Fitting a nanobody to a bacterial DUF3846 protein

A protein surface that mixes oily side chains, charged groups and exposed backbone poses a chemical problem. A binder gains by covering the oily parts, but pays for every polar group it strips of water without supplying a partner. The site considered here, formed largely by loops of a bacterial DUF3846 domain-containing protein, is such a surface.

The target sequence is: MTTAIKITPAGEIDTIRIDELPDYQREIGGWVAELRLTNGHALLVDEEAGLKVTEPNLLASLYLTEHGRSALLFSTALIVGLHPRTGEWIDVAPDVDEQLRAIAAQI

The starting nanobody (VHH) is: EVQLVESGGGLVQPGGSLTLSCAASGFTFSDDFMAWYRQAPGKKRELVAYILNDGKPTYMKSVKGRFTISRDNAKNSVYLQMNSLRAEDTAVYYCAAFPARGNLDYWGQGTLVTVSS

In silico complex, binder last:
Amino acid sequence: MTTAIKITPAGEIDTIRIDELPDYQREIGGWVAELRLTNGHALLVDEEAGLKVTEPNLLASLYLTEHGRSALLFSTALIVGLHPRTGEWIDVAPDVDEQLRAIAAQI
Amino acid sequence: EVQLVESGGGLVQPGGSLTLSCAASGFTFSDDFMAWYRQAPGKKRELVAYILNDGKPTYMKSVKGRFTISRDNAKNSVYLQMNSLRAEDTAVYYCAAFPARGNLDYWGQGTLVTVSS
């Protein structure tokens, strides 16, 4: 059971609990691609979002810019923690929700 | 080889206007999402506006109502009309392309906009 934060293109921020890879795929809406961030976290996104006519996820894109590189992300995204030695997906840190809401206030 | 070339930057007084242009080559422009970013001295590069392949624009709050992004797919060009310029708009402005297919983003070299009295 891993605690993740879900970010939708509509700008919704939800804390969710996820057990297995199919649960991640269901929330993302496709095959999961991992984008590693500089703050010990990762964004999980649809690997094929660029092949679909989908809505940009502005909040997820801005979070990536703050903690990684500038890019536009599409569709639903998840944020998970990364284990520093194994790279496993672990619980998202408690302060990520506050960081996201601070960024959202600037949209 | 993919190339993005910005032009139109310069010195302008507060309240003034500038139009930035970005000419693209080396890829299929009509399938790509295009954006303008800017980087002020000592700050992180930030998104200004983006435009989808169908022409639907989106603007950051700080520029909404003052800036207009547009694209001309026949000319492989994207534009940023900047009106009511303020000192805080001073930055190097970058054109960026996000291909609908593939995982590489492309960036121009940037064009300097200085808003000063």

Every structure and effect described here comes from a computer model's view of the interface, not from measurement. Numbering is sequential along each chain rather than by an antibody scheme, and mutations are always in the nanobody, whose variable loops are CDR1, CDR2 and CDR3.

What does G102I do in CDR3, given that the model cannot place the starting nanobody reliably enough to assign the glycine any contacts? The design is predicted to bind better and becomes the current lead. I102 rests against target L35, V45 and E47. A branched hydrocarbon probably anchors the loop on these strand residues and the neighboring glutamate in a way glycine cannot.

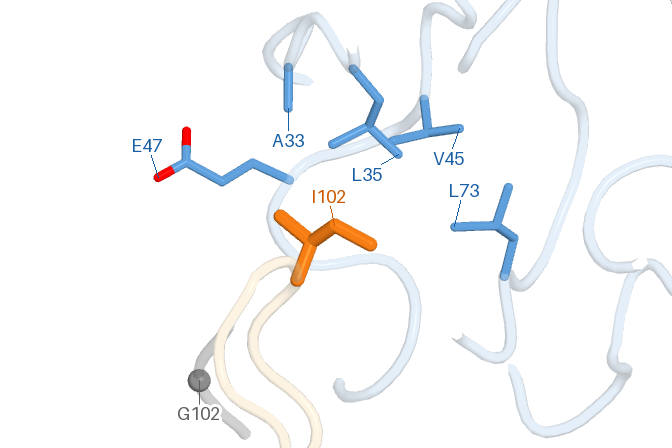
G102I beside target L35, V45 and E47, with the old binder laid onto the new pose, the old side chain in gray, the new one in orange and target residues in blue. Throughout, dashed lines are the polar contacts of just the one model drawn; some don't hold up in repeat predictions, and the text doesn't count them.

Binder F33 in CDR1 touches target F74, and binder D105 in CDR3 forms a salt bridge with target R69, so how does F33E/D105R fare? It is far less likely to bind, by the model, and is set aside. No dependable pose remains. Putting a charge into an aromatic contact and facing arginine with arginine could both be costly, though their effects cannot be separated.

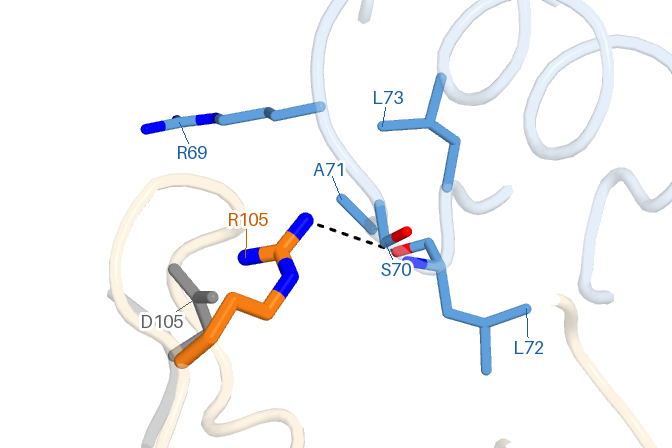
D105R beside the target loop from R69 to L73.

What follows from T58G, which replaces a CDR2 threonine that only grazes target L58? Predicted binding is about the same, and the current lead stays. The glycine has no lasting contact, while binder F33 picks up target G50 and binder R101 pairs with target E48. The threonine side chain appears to contribute little.

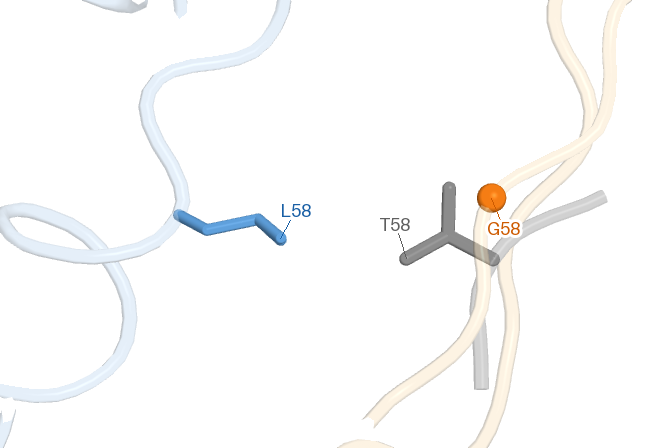
T58G near target L58.

How does L52W/F98W behave, when binder L52 in CDR2 lies against target P56 and binder F98 in CDR3 covers target A71 and L72? The pair is expected to reduce affinity sharply and is dropped. The model no longer settles on a placement. One or both tryptophans may be too bulky for the space against these loops.

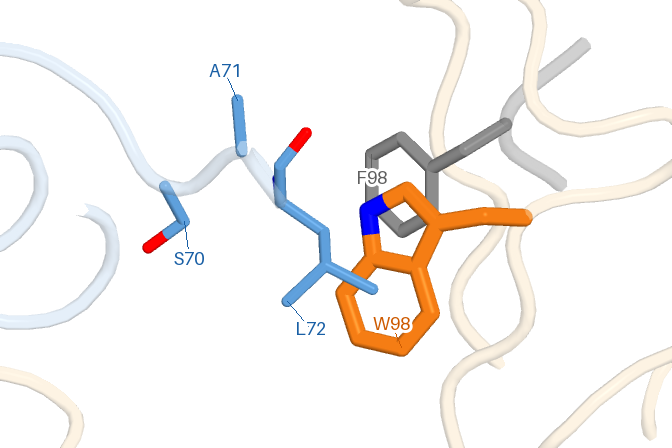
F98W beside target S70, A71 and L72.

Binder A100 in CDR3 sits against target G50 and L51; what happens with A100I? The design ties with the current lead in silico and is not kept. Isoleucine touches the same residues, while binder I102 loses target V45. The added hydrocarbon seems to bring no net gain.

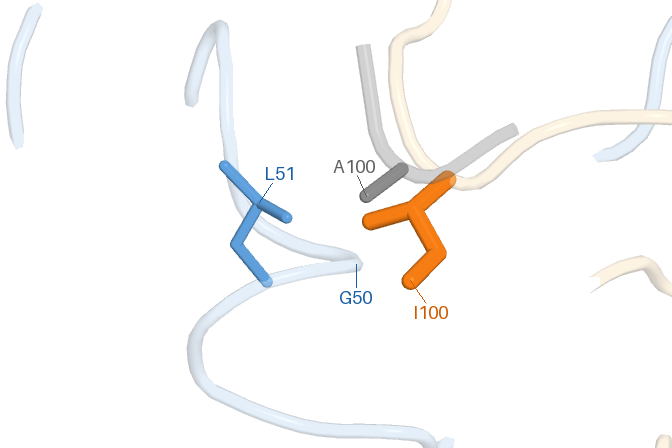
A100I beside target G50 and L51.

What is the effect of Y50L, where the CDR2 tyrosine leans on target P56 and L72? Expected affinity hardly changes, so tyrosine stays. Leucine keeps those contacts, suggesting that an aliphatic group can do this job. Elsewhere, binder M60 and K61 engage target Q106, while binder Y37, K61 and I102 lose their respective contacts with target S70, A105 and V45.

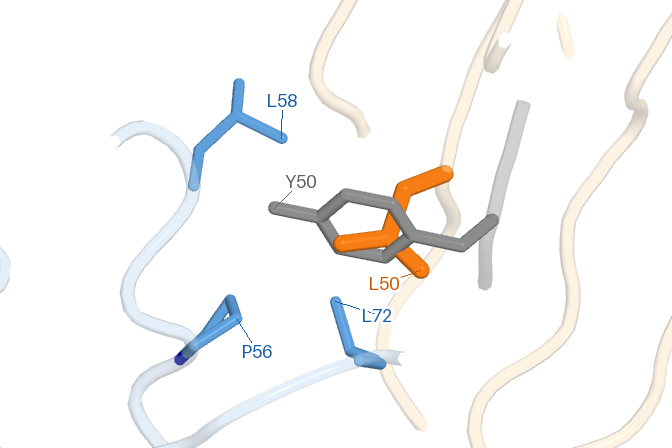
Y50L among target P56, L58 and L72.

What about A100G, which removes the methyl group lying against target G50 and L51? This design outperforms the current lead in silico and replaces it. Binder G100 makes a backbone-to-backbone hydrogen bond with target G50. Binder R45 gains a backbone hydrogen bond to target S70, and binder F98 and R101 reach target F74 and E48 respectively, although the salt bridge from binder D105 to target R69 is lost. Glycine plausibly lets the main chain approach or turn in a way alanine and isoleucine do not.

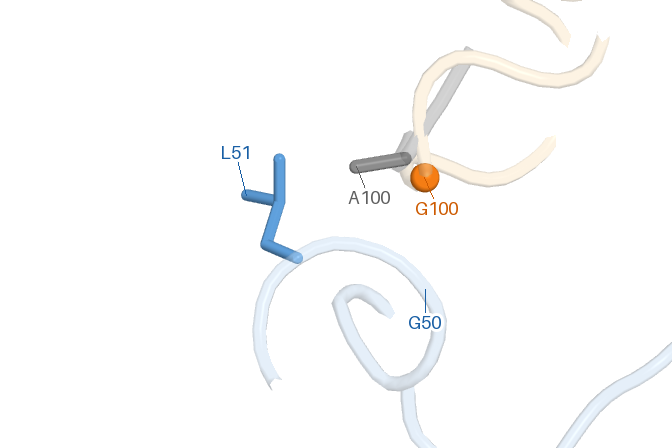
A100G beside target G50 and L51.

With binder D105 now only brushing target R69 and S70, how does D105Y compare? It is predicted to bind worse and is discarded. Tyrosine reaches target A71, but that contact may not repay the loss of a negative charge near the target's arginine.

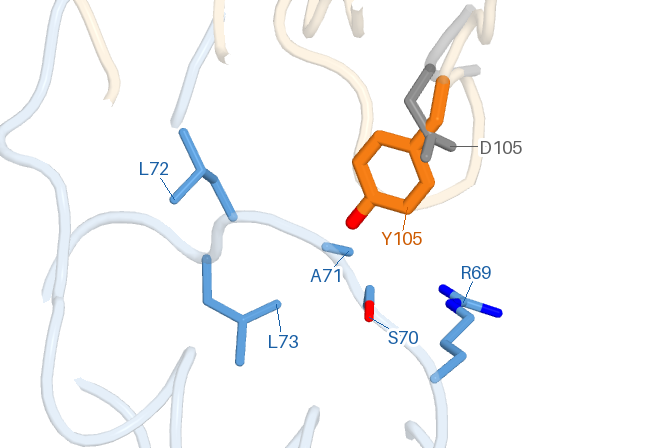
D105Y beside the target loop from R69 to L73.

Binder P99 in CDR3 makes only glancing contact with target L51, so what does P99N do? By the model, binding is about as likely as before, and proline is retained. Asparagine merely skims target G50 and L51, which suggests that this side chain matters little to the interface.

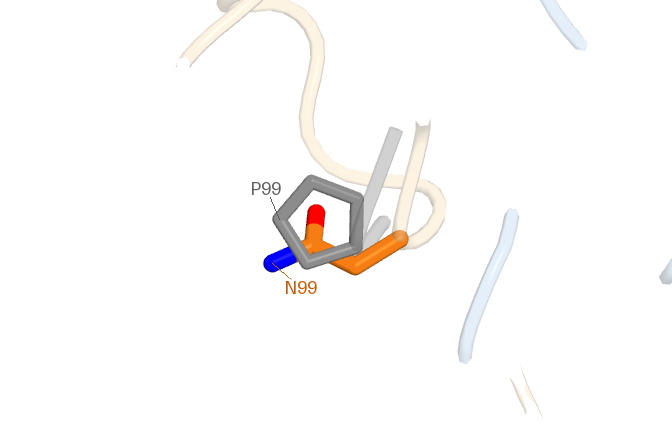
P99N, with no target residue close enough to be drawn.

How does G100Y/I102P fare, given that binder G100 bonds to the backbone of target G50, while binder I102 touches target L35, V45 and E47 and bonds to the backbone of E47? It underperforms badly in silico and is not carried forward. The nanobody has no reliable placement. Proline lacks an amide hydrogen and restricts the loop, while tyrosine adds bulk, so either or both could be responsible.

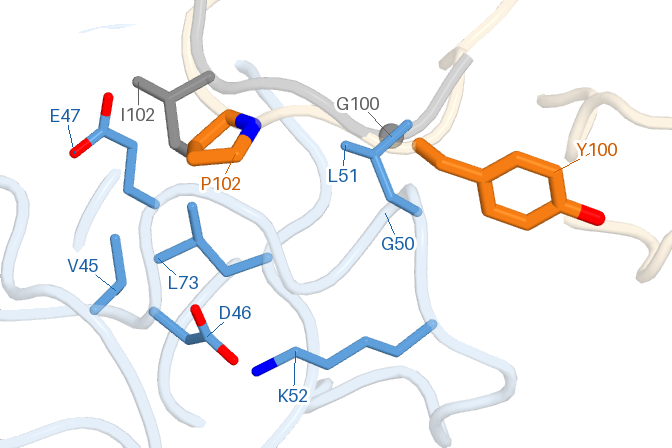
G100Y/I102P near target V45, E47, G50 and L51.

What happens with Y50F/G100Y, which alters the tyrosine on target P56 and L72 along with the glycine bonded to target G50? The model makes this design less likely to bind, and the current lead stands. Binder F50 touches target P56 and L58, while Y100 lies on target G50 and L51 and bonds to the backbone of L51. Binder L47 gains target L62, but the contacts that binder R45, F98 and R101 acquired with A100G disappear. The larger residue may reseat CDR3, though Y50F could also contribute.

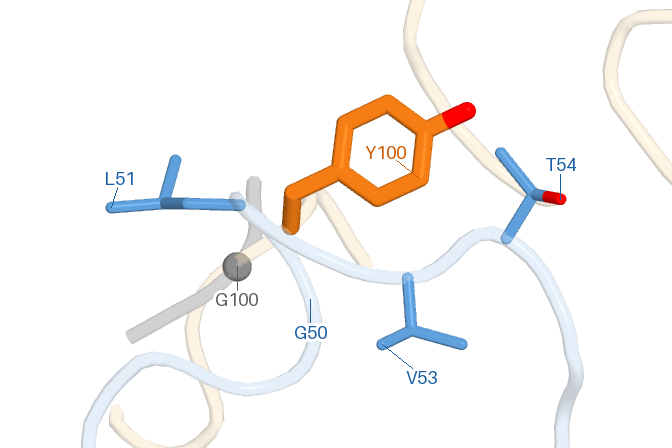
G100Y near target G50, L51, V53 and T54.

Binder N53 in CDR2 has no stable partner, and binder D105 lies at the edge of target R69 and S70; what does N53L/D105E bring? It is expected to enhance affinity, and both mutations enter the current lead. E105 forms a salt bridge with target R69, while L53 still has no stable partner. Binder F33 gains target T54, binder L47 gains target L62, and binder L52 shifts from target P56 to E55. Glutamate's longer reach is a plausible explanation, but an indirect effect of N53L cannot be excluded.

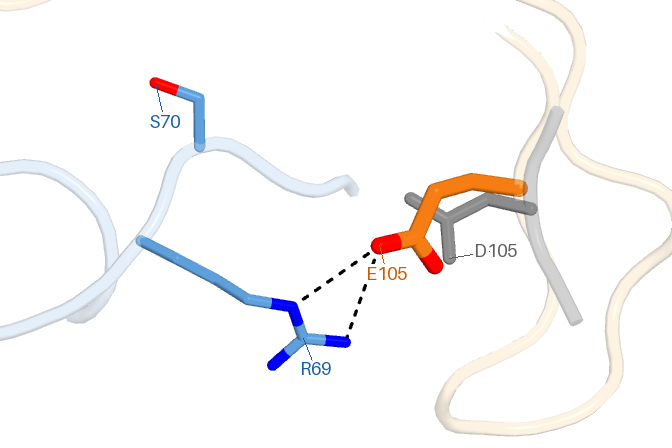
D105E beside target R69 and S70.

What comes of F33N/K56P, when binder F33 spans target T54, E55, P56 and F74, and binder K56 in CDR2 forms a salt bridge with target E55? The design is predicted to bind worse, so neither mutation stays. N33 retains only target F74, and the new proline has no lasting contact. Binder L52 trades target E55 for P56 and F74, binder F98 loses target F74, and binder R45 loses its bond to target S70. Losing the broad ring, the charge pair or both probably accounts for the decline.

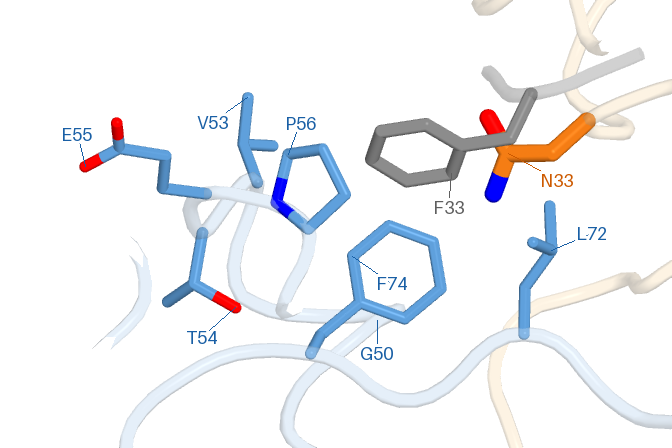
F33N among target T54, E55, P56 and F74.

How does L52I/I102V compare, with binder L52 resting on target E55 and binder I102 on target L35, V45 and E47? It is more likely to bind, by the model, and becomes the current lead. V102 keeps the same partners and the backbone bond to target E47. I52 only skirts target T54, E55 and P56, and binder K61 loses contact with target Q106. These contacts do not explain the gain.

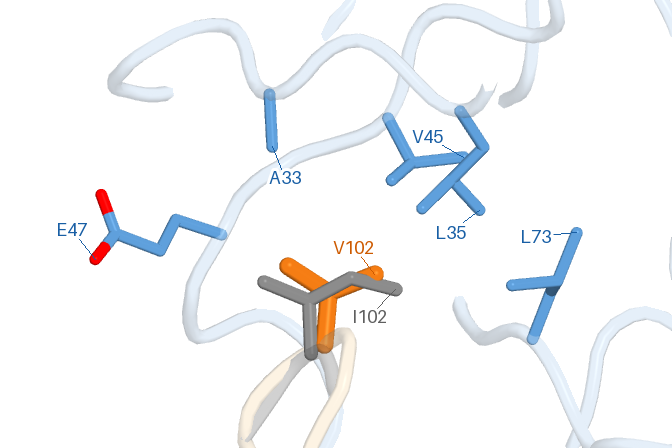
I102V beside target L35, V45 and E47.

What does E105L do to a design in which that glutamate pairs with target R69? A large loss of affinity is expected, and glutamate is kept. The model cannot place the variant with confidence. Leucine has similar bulk but no charge, which, together with D105Y, points to the value of an acid here.

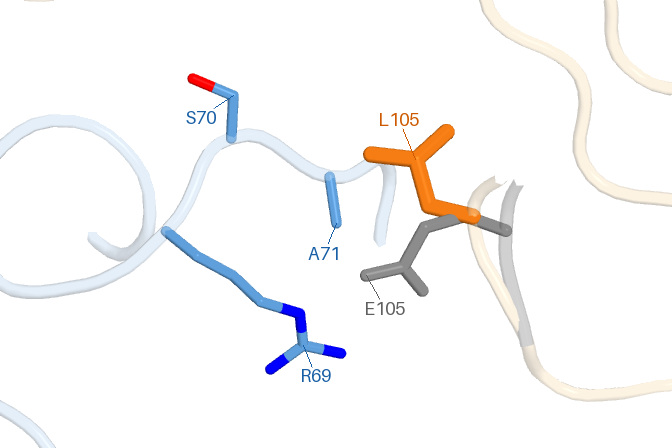
E105L, laid onto the earlier design's pose, beside target R69, S70 and A71.

Binder Y50 covers target P56 and L72, while binder R101 in CDR3 forms a salt bridge with target E48 and touches L51, so how does Y50F/R101K fare? It is predicted to bind far worse and is left behind. F50 keeps the tyrosine's partners, but K101 lies against target E47 instead, and binder F33 and K56 both lose target E55. Lysine may not reproduce the reach and bonding geometry of arginine. However, Y50F is never tested alone and may share the blame.

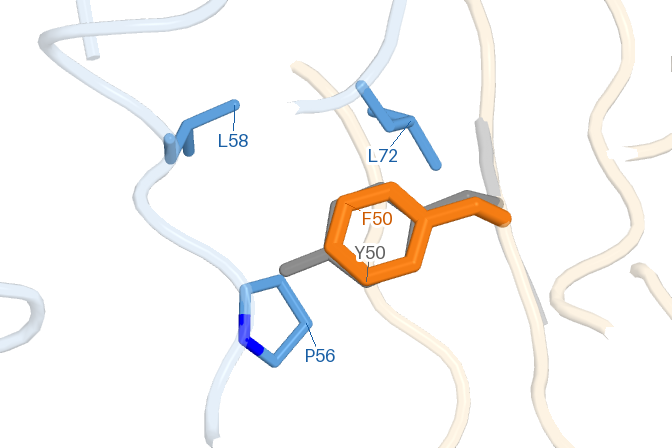
Y50F among target P56, L58 and L72.

What is the result of G100P, at the glycine whose backbone bonds to target G50? The design underperforms by a wide margin in silico, and glycine stays. Proline touches target G50 and L51 without making that bond, and binder R45 loses its bond to target S70. Its rigid ring and missing amide hydrogen probably prevent the backbone fit that glycine allows.

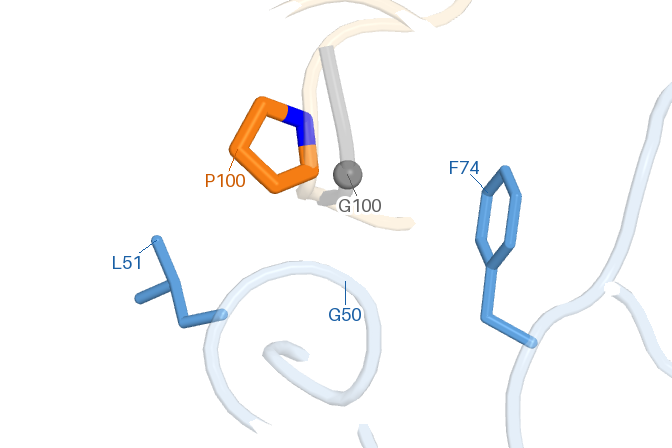
G100P near target G50, L51 and F74.

The best design overall carries L52I/N53L/A100G/G102V/D105E relative to the start. It is predicted to bind far better than the starting nanobody, although confidence in its modelled interface is only moderate.

Its sequence is: EVQLVESGGGLVQPGGSLTLSCAASGFTFSDDFMAWYRQAPGKKRELVAYIILDGKPTYMKSVKGRFTISRDNAKNSVYLQMNSLRAEDTAVYYCAAFPGRVNLEYWGQGTLVTVSS

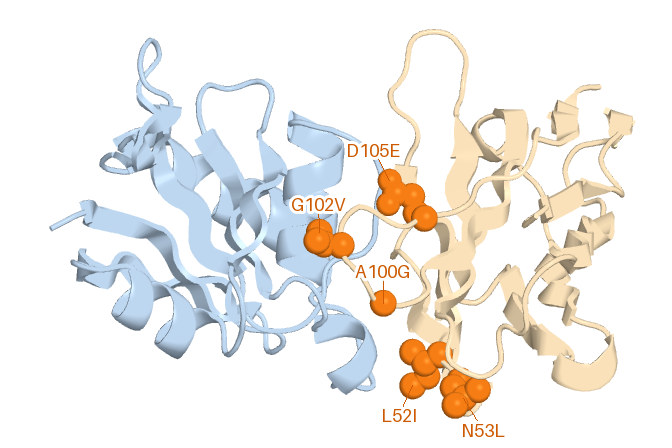
The whole final complex, with the target in pale blue, the binder in pale orange and side chains that differ from the start as orange spheres.

For this target, the predictions favor a CDR3 that combines hydrophobic contact, backbone pairing and matched charges. They prefer a branched aliphatic residue at binder position 102 against target L35 and V45, glycine at 100 beside the backbone of target G50, and glutamate at 105 facing target R69. With less certainty, because the mutations come in pairs, they favor keeping binder R101 and K56 opposite target E48 and E55, and binder F33 and F98 around target F74. Binder position 50 accepts tyrosine or leucine over target P56 and L72, while binder positions 58 and 99 tolerate the changes tried.

The predictions argue against proline at binder position 100 and against giving up the acid at 105. They also disfavor the combinations that include proline at 102, tyrosine at 100, a polar residue at 33, tryptophans at 52 and 98, or phenylalanine at 50 with lysine at 101.